The target was a DUF4180 domain-containing protein from Paenibacillus, and the stretch modelled may be only one domain of it. DUF stands for "domain of unknown function".

Target sequence: MNRTNISYNDVPVVVNLIGTDLKLIPSLLSALKHNKITLGAIHNPPLQIDLFSSEALLYSDEGDKFRIPIF

The site combined a greasy surface with a rim of positive charge. Its helices offered L22, I25, P26, L28, L29 and L32, with the lysines K23, K33 and K36 close by. Its strands added T4, I6, Y8, V11, V13, V15, I49 and L58, and a loop running from I42 through H43 and N44 to P45 and P46 closed one side.

The binder was a 91-residue minibinder made of helices.

Starting binder sequence: PSVIEVVENMLIHVLVAFIMMIKNGIDSDELFDFLIEASEKLADILDKLENGESDEKQINKLKKILKKLEKKKDDFPQLYENFKKMIKELQ

The predicted pose of the binder on its target:
Amino acid sequence: MNRTNISYNDVPVVVNLIGTDLKLIPSLLSALKHNKITLGAIHNPPLQIDLFSSEALLYSDEGDKFRIPIF
Amino acid sequence: PSVIEVVENMLIHVLVAFIMMIKNGIDSDELFDFLIEASEKLADILDKLENGESDEKQINKLKKILKKLEKKKDDFPQLYENFKKMIKELQ
Repeated sequence: MNRTNISYNDVPVVVNLIGTDLKLIPSLLSALKHNKITLGAIHNPPLQIDLFSSEALLYSDEGDKFRIPIF
Repeated sequence: PSVIEVVENMLIHVLVAFIMMIKNGIDSDELFDFLIEASEKLADILDKLENGESDEKQINKLKKILKKLEKKKDDFPQLYENFKKMIKELQ
């Protein structure tokens, strides 16, 4: 599992890679575009993203968890 | 940092920018498609670097992506500054 911390607009973001490849990010973005209304419930920092080979899990600082399938 | 590491970080930054558009209620297919296309180019660059292709050629492709992102600087100011900084670190 690889963990990457980045700052975006002074917001810390944690990205965990779990058995997956960053070359899958374009497919993830296409899946996110399909699901964008569901993600509107994600609240303020910190944002954590667990990236798997077939799904992504997004976590808000309030404990909300969102699952996005990756095709 | 290596060129591979820079491209990996760029992909993660594009992902976060995409999610932040959604969180902020920005609903623009043009901007979503711009980020998707940027991620496709970065993923291709990463694949070519992993297959042993020239760093110099791939850095030039990163500079072209930065120029396209500059035209979207008002939409993605933090992403633009982060890419600019990351490319500078390769010089």

In the starting model, the binder's helix 1 did most of the work. Its L11, I12, L15, V16, F18 and I19 lay against the target's hydrophobic residues. The binder's helix 2 sat over the lysines, where D33, D47 and E50 formed salt bridges, while S39, E40 and A43 touched the target's P26. From helix 4, only Q78 reached the target, at Y8. Both the structures and the effects on binding described here came from computation, and no experiment has tested them.

The first design carried S39I + D47W, both in the binder's helix 2. It was predicted to bind far worse, so the starting binder remained the best design so far. S39 had rested on the target's P26, and D47 had paired with the target's K23. No reliable placement was found for the altered binder, so the new contacts cannot be read. A plausible factor is that tryptophan, being uncharged, could not replace the aspartate's salt bridge to a lysine, though S39I may have contributed too.

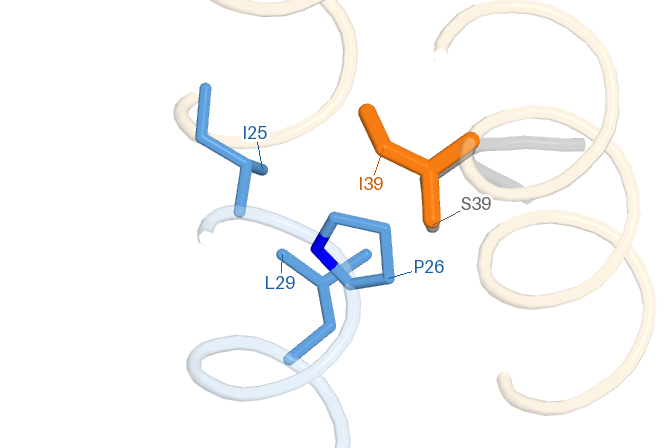
Close-up of S39I, with the old side chain in gray, the new one in orange and the target's I25, P26 and L29 in blue. Only one of the repeated predictions is pictured each time, with dashes for its possible hydrogen bonds; the description keeps to bonds found in a majority of the models.

Next came V16I + K23R, two mutations in helix 1. Predicted binding was about the same, and neither was kept. I16 still touched the target's I6 and Y8 but no longer V13. K23 had lain against the target's I42 and H43, whereas R23 shifted to N44 and P45 and hydrogen-bonded to the backbone of N44. Both mutations kept the character of the side chain, greasy for greasy and positive for positive, which may be why so little changed.

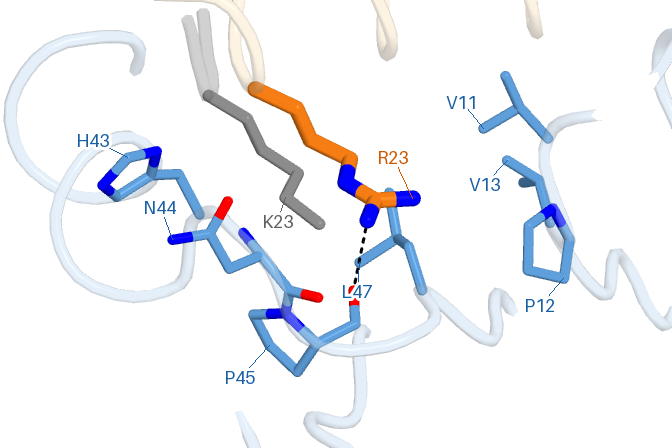
Close-up of K23R, with the target's V11, P12, V13, H43, N44, P45 and L47 drawn.

The design after that paired I12S in helix 1 with S39W in helix 2. It was expected to reduce affinity, and the best design so far was still the starting binder. I12 had been buried against the target's T4, V15 and L22, and S39 had touched P26. Again the model gave no trustworthy pose. Serine is small and polar, so it probably made a poor substitute for isoleucine among those residues, but the effect of S39W cannot be separated from it.

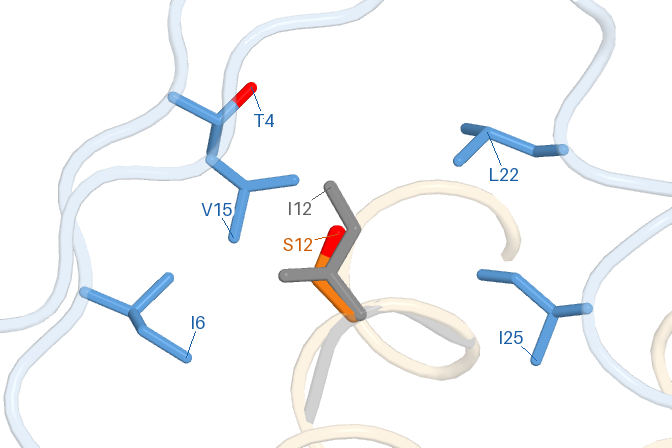
Close-up of I12S, laid onto the earlier design's pose, with the target's T4, I6, V15, L22 and I25 drawn.

I19V + K23A then trimmed two side chains in helix 1. Computed binding went up, and both mutations were carried forward. V19 gave up the target's L32 and L47, kept L58 and picked up P46. A23 made only light contact with the loop from I42 to P45, where the lysine had packed more firmly. Meanwhile the binder's L15 gained L51 and its M20 gained P45. Smaller, uncharged side chains may simply have suited this stretch better, but the two mutations were never tested apart.

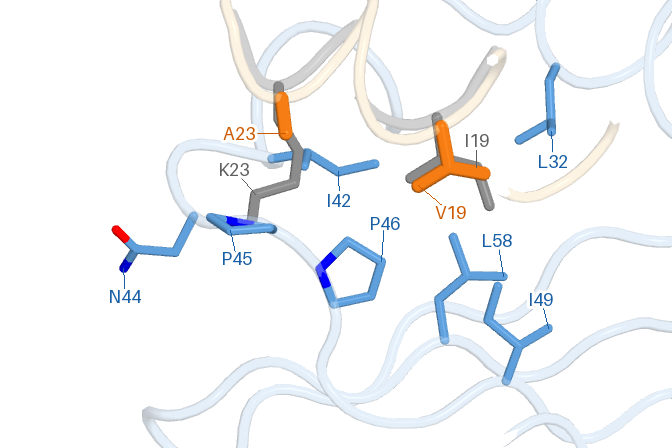
Close-up of I19V and K23A, with the target's L32, I42, N44, P45, P46, I49 and L58 drawn.

With V19 and A23 in place, the following design tried L15Y + V19A. It was predicted to bind worse, and neither mutation was adopted. L15 had touched the target's L28, I49 and L51. Y15 lost L51 but reached L28, L29, L32 and I49, and it hydrogen-bonded to the backbone of P46. A19 only grazed P45 and P46, losing L58, and the binder's I12 let go of I6. Since tyrosine made more contacts than leucine had, contacts at that position do not explain the loss. The hydrophobic surface given up at position 19 may have.

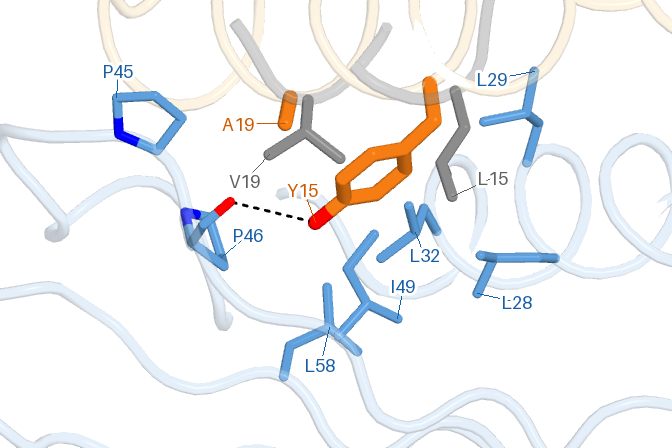
Close-up of L15Y and V19A, with the target's L28, L29, L32, P45, P46, I49 and L58 drawn.

E8Q + A23V, again in helix 1, left computed binding about where it was, and the best design so far kept E8 and A23. Q8 touched the target's L22 just as E8 had. V23 packed against N44 and P45, where alanine had made only light contact, and the binder's D47 regained its salt bridge with the target's K23. Those additions brought no clear predicted gain, a reminder that more contacts need not mean stronger predicted binding.

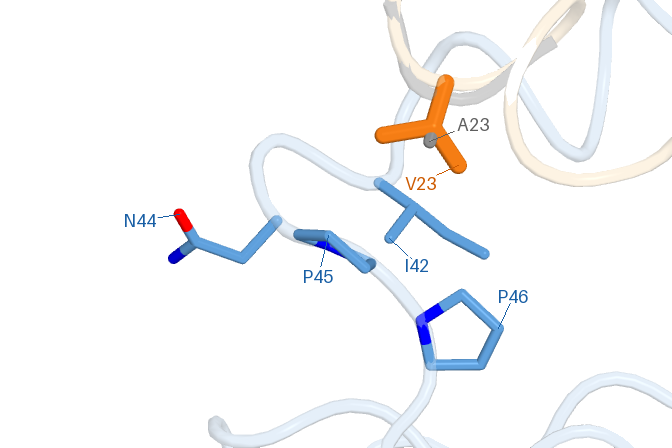
Close-up of A23V, with the target's I42, N44, P45 and P46 drawn.

The next pair was N9M in helix 1 and N82D in helix 4. Predicted binding was stronger, and both mutations joined the best design so far. N9 had scarcely met the target's T4, while M9 packed against T4 and M1. Position 82 had no steady contact with the target before or after. The likelier source of the gain is therefore methionine's longer, greasier side chain, although N82D was never tested alone.

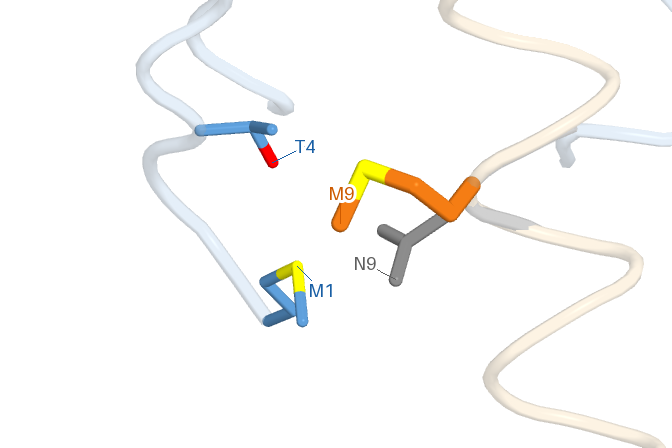
Close-up of N9M, with the target's M1 and T4 drawn.

M20P + F32A + D47E changed one residue in helix 1 and two in helix 2. The model foresaw no real change in binding, so none of the three was retained. P20 kept the target's Y8 and P45 but lost V11. A32 still met K33 but not K36, and E47 stayed against K23. Around them, the binder's L15 gained L29 and A23 gained I42, while F18 and I36 both lost K33 and I22 lost L39. Proline usually disturbs a helix, yet here the gains and losses seem to have roughly balanced.

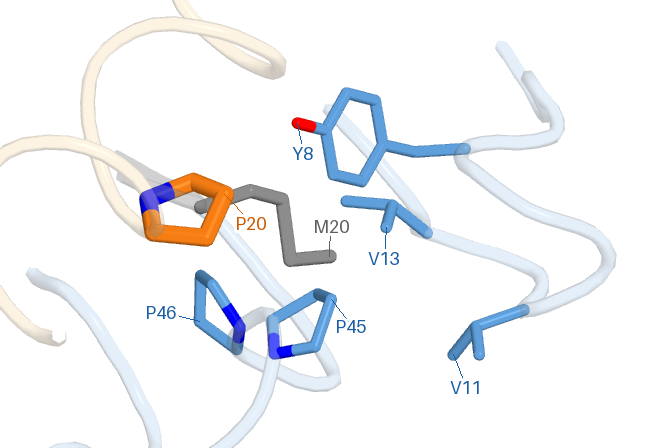
Close-up of M20P in the design with F32A and D47E, with the target's Y8, V11, V13, P45 and P46 drawn.

M20P returned beside K63E, a charge reversal in the binder's helix 3. This time a predicted loss followed, and the best design so far did not change. P20 again missed the target's V11. A23 gained I42 and H43, but F18 lost K33, F32 lost K36, and D29 lost its salt bridge with K36. Position 63 had no steady contact with the target in either version. Proline's poor fit within a helix could account for the scattered losses, but K63E cannot be ruled out.

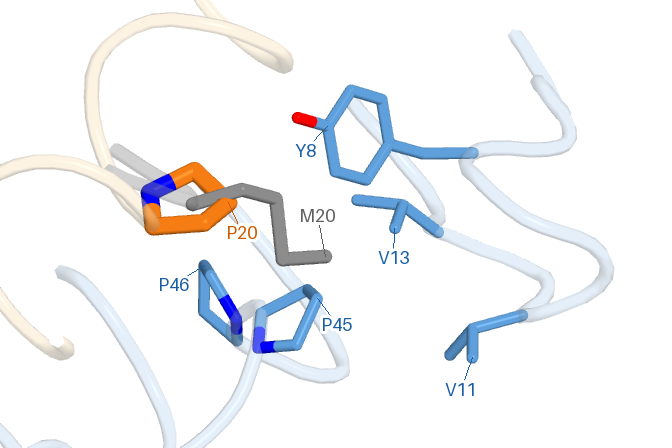
Close-up of M20P in the design with K63E, with the target's Y8, V11, V13, P45 and P46 drawn.

I22V + N24D made two modest changes near the end of helix 1. Predicted affinity was essentially unaltered, and neither mutation was carried forward. V22 held on to the target's L39, the same partner I22 had used. Residue 24 had no steady contact either way, and the binder's M20 gained V13. Valine is only slightly smaller than isoleucine and just as greasy, which fits the flat result.

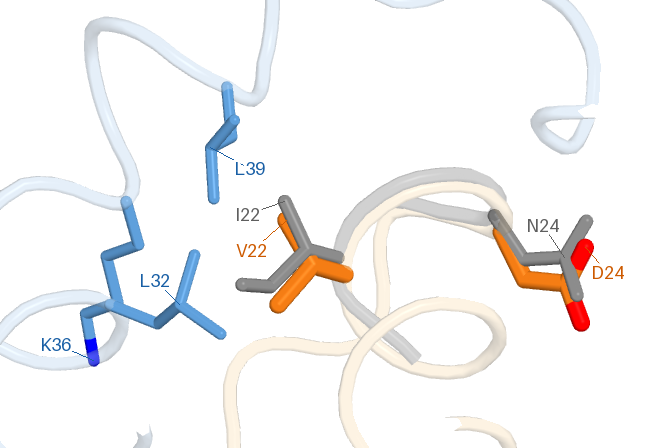
Close-up of I22V in the design with N24D, with the target's L32, K36 and L39 drawn.

N24D came back with F32A in helix 2 and D55E in helix 3. Computed binding again held level, and the best design so far stood. F32 had lain against the target's K33 and K36, and A32 kept only K33. Elsewhere, L15 gained I25 and Q78 gained a hydrogen bond to the backbone of N9, while I12 lost I6. Neither position 24 nor position 55 touched the target steadily. It appears that the phenylalanine's bulk over these lysines was not essential.

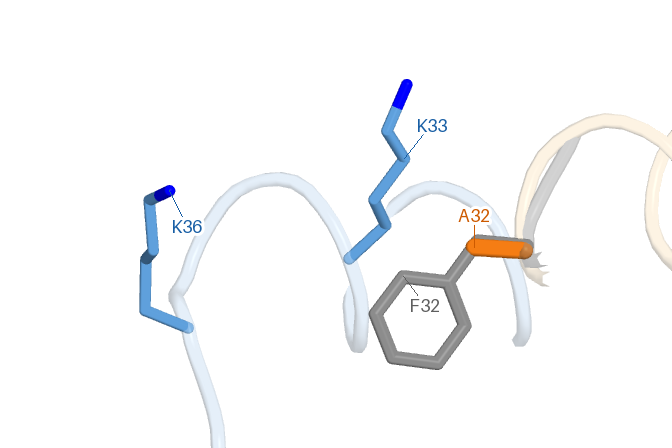
Close-up of F32A, with the target's K33 and K36 drawn.

I22V + F32A + K48R combined two mutations already seen with a lysine-to-arginine swap in helix 2. This design was predicted to bind better, and all three were kept. V22 touched the target's L39 and also I42. A32 retained K33 without K36. L15 gained I25, Q78 gained N9, and D47 exchanged simple packing against K23 for a salt bridge. R48 had no steady contact, and its positive charge was unchanged. I22V and F32A had each appeared in designs with level predictions, so the gain may belong to the combination, and the contacts do not settle which mutation mattered.

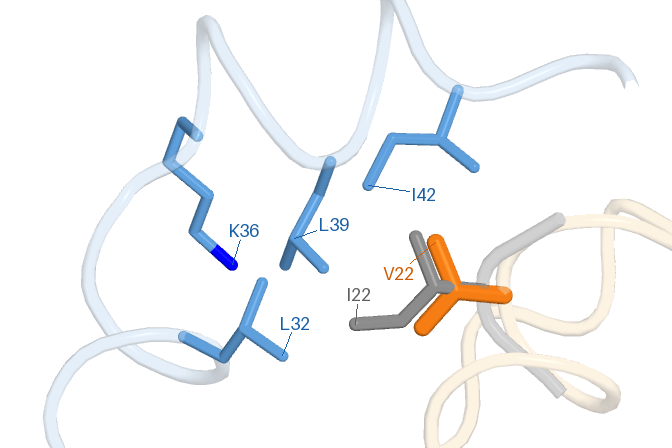
Close-up of I22V in the design with F32A and K48R, with the target's L32, K36, L39 and I42 drawn.

On this background came M20P + D47E. Predicted binding was weaker, and both mutations were dropped. M20 had touched the target's Y8, V11, P45 and P46, whereas P20 kept P45 alone. E47 packed against K23 without the salt bridge D47 had made. V22 traded L39 for K36, A23 gained L39, F18 lost K33, and Q78 lost N9. The loss of methionine's broad greasy contact is a reasonable suspect, with D47E a possible contributor.

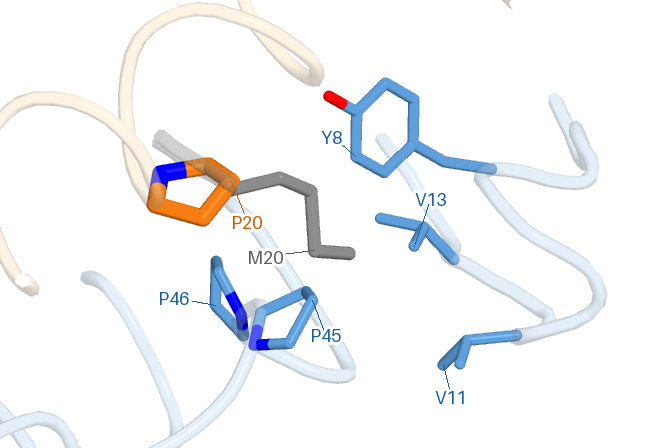
Close-up of M20P in the design with D47E alone beside it, with the target's Y8, V11, V13, P45 and P46 drawn.

L11K + I36V put a charge into helix 1 and shortened a side chain in helix 2. The result was a large predicted loss, and the best design so far stayed in place. K11 still lay against the target's L22 and I25, and even hydrogen-bonded to the backbone of L22. V36 kept L29 but lost K33, and the binder's E40 and A43 both came away from P26, with A43 also leaving K23. Placing a charged lysine against leucine and isoleucine was probably costly, though I36V came along with it.

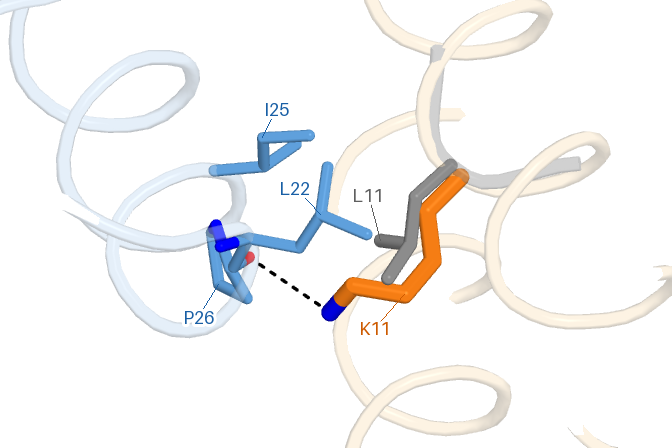
Close-up of L11K, with the target's L22, I25 and P26 drawn.

A17M + A43W enlarged two alanines, one in each of the main contacting helices. The pair was expected to reduce affinity and was not kept. M17 touched the target's Y8, as A17 had. W43 kept K23 and P26 and added a hydrogen bond to the backbone of K23. Yet L11 lost L22, V16 lost Y8, and V19 lost L58, while M20 gained V13 and both D47 and Q78 made new contacts. The added bulk may have disturbed neighbours that already fitted, but the two mutations cannot be told apart.

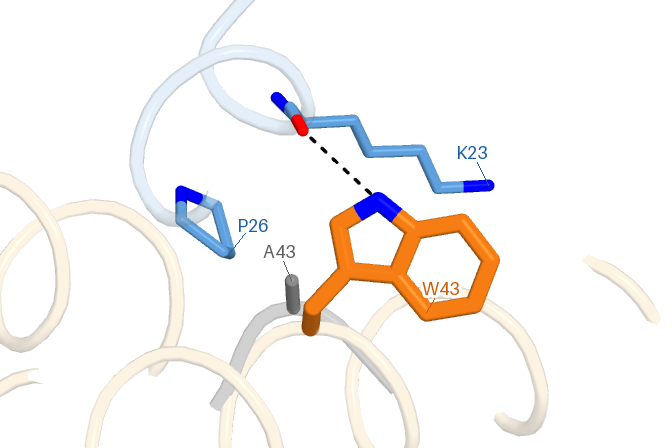
Close-up of A43W, with the target's K23 and P26 drawn.

L15K + L79R replaced a leucine with a positive residue in helix 1 and another in helix 4. Computed binding went down sharply, leaving the best design so far untouched. L15 had been packed among the target's I25, L28 and I49, and L79 had only brushed Y8. The model could not place the altered binder with confidence. Lysine's charge was a likely problem in so greasy a pocket, and on a site edged with lysines, further positive charge was unlikely to help.

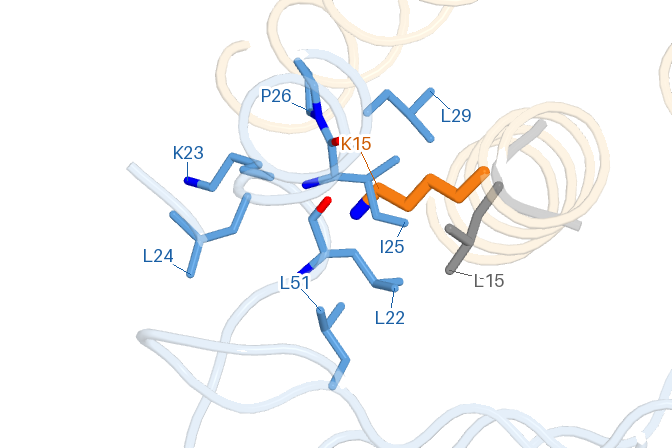
Close-up of L15K, laid onto the earlier design's pose, with the target's L22, K23, L24, I25, P26, L29 and L51 drawn.

M20P + D47E appeared once more, now with Q91N at the binder's far end. It was predicted to bind far worse, and nothing was carried forward. P20 only skimmed the target's Y8, having lost V11, P45 and P46. E47 packed against K23 without a salt bridge, F18 lost K33, and Q78 lost N9. Residue 91 had no steady contact before or after. Losing nearly all of M20's contact is the clearest visible change, but it does not show why the predicted drop was so much larger than before.

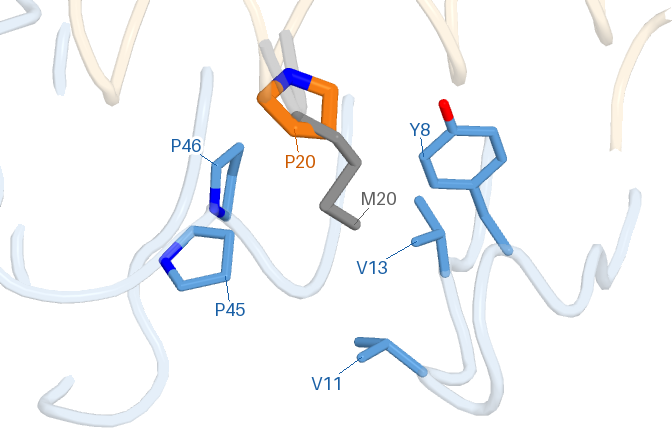
Close-up of M20P in the design with D47E and Q91N, with the target's Y8, V11, V13, P45 and P46 drawn.

The overall best was therefore the design that had added I22V + F32A + K48R to I19V + K23A and N9M + N82D. It was predicted to bind far better than the starting binder.

Final binder sequence: PSVIEVVEMMLIHVLVAFVMMVANGIDSDELADFLIEASEKLADILDRLENGESDEKQINKLKKILKKLEKKKDDFPQLYEDFKKMIKELQ

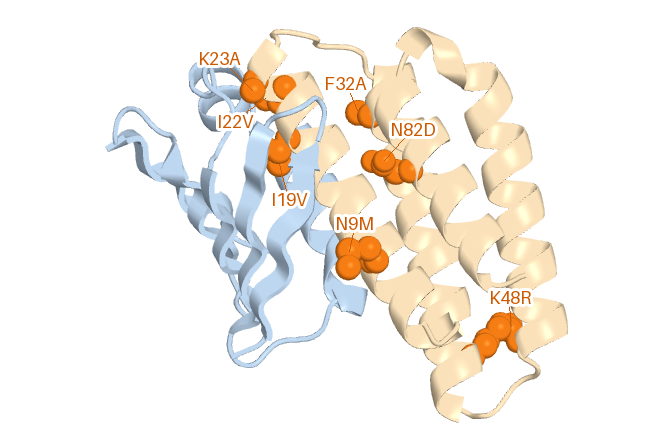
The whole final complex, with the target in pale blue, the binder in pale orange and the side chains that differ from the start shown as orange spheres.

Taken together, the predictions favor a binder whose helix 1 presents a continuous greasy face. L11, I12 and L15 met the target's L22, I25, L28 and neighbouring strands, and polar or charged replacements there always came in designs with predicted losses. M20 is best left as methionine: proline never accompanied a gain, and its results ranged from level to far worse. Position 9 seems to favor a long, greasy side chain near T4. At 19 and 22, valine appeared in improved designs, while alanine at 19 came with a loss. Position 23 tolerated several side chains, with alanine in the pair that improved.

In helix 2, acids suit the target's lysines: D33 with K33, and D47 and E50 with K23. Tryptophan at 47 came with a large loss, and glutamate there was only ever tested beside M20P, so its own effect is unknown. Small residues at 39 and 43 fit near P26, and larger ones appeared only in weaker designs. Alanine at 32 was tolerated. Above all, the predictions advise against burying positive charge in the greasy centre, breaking helix 1, or crowding positions that already fit, though most of these mutations were tested in company and their separate effects remain uncertain.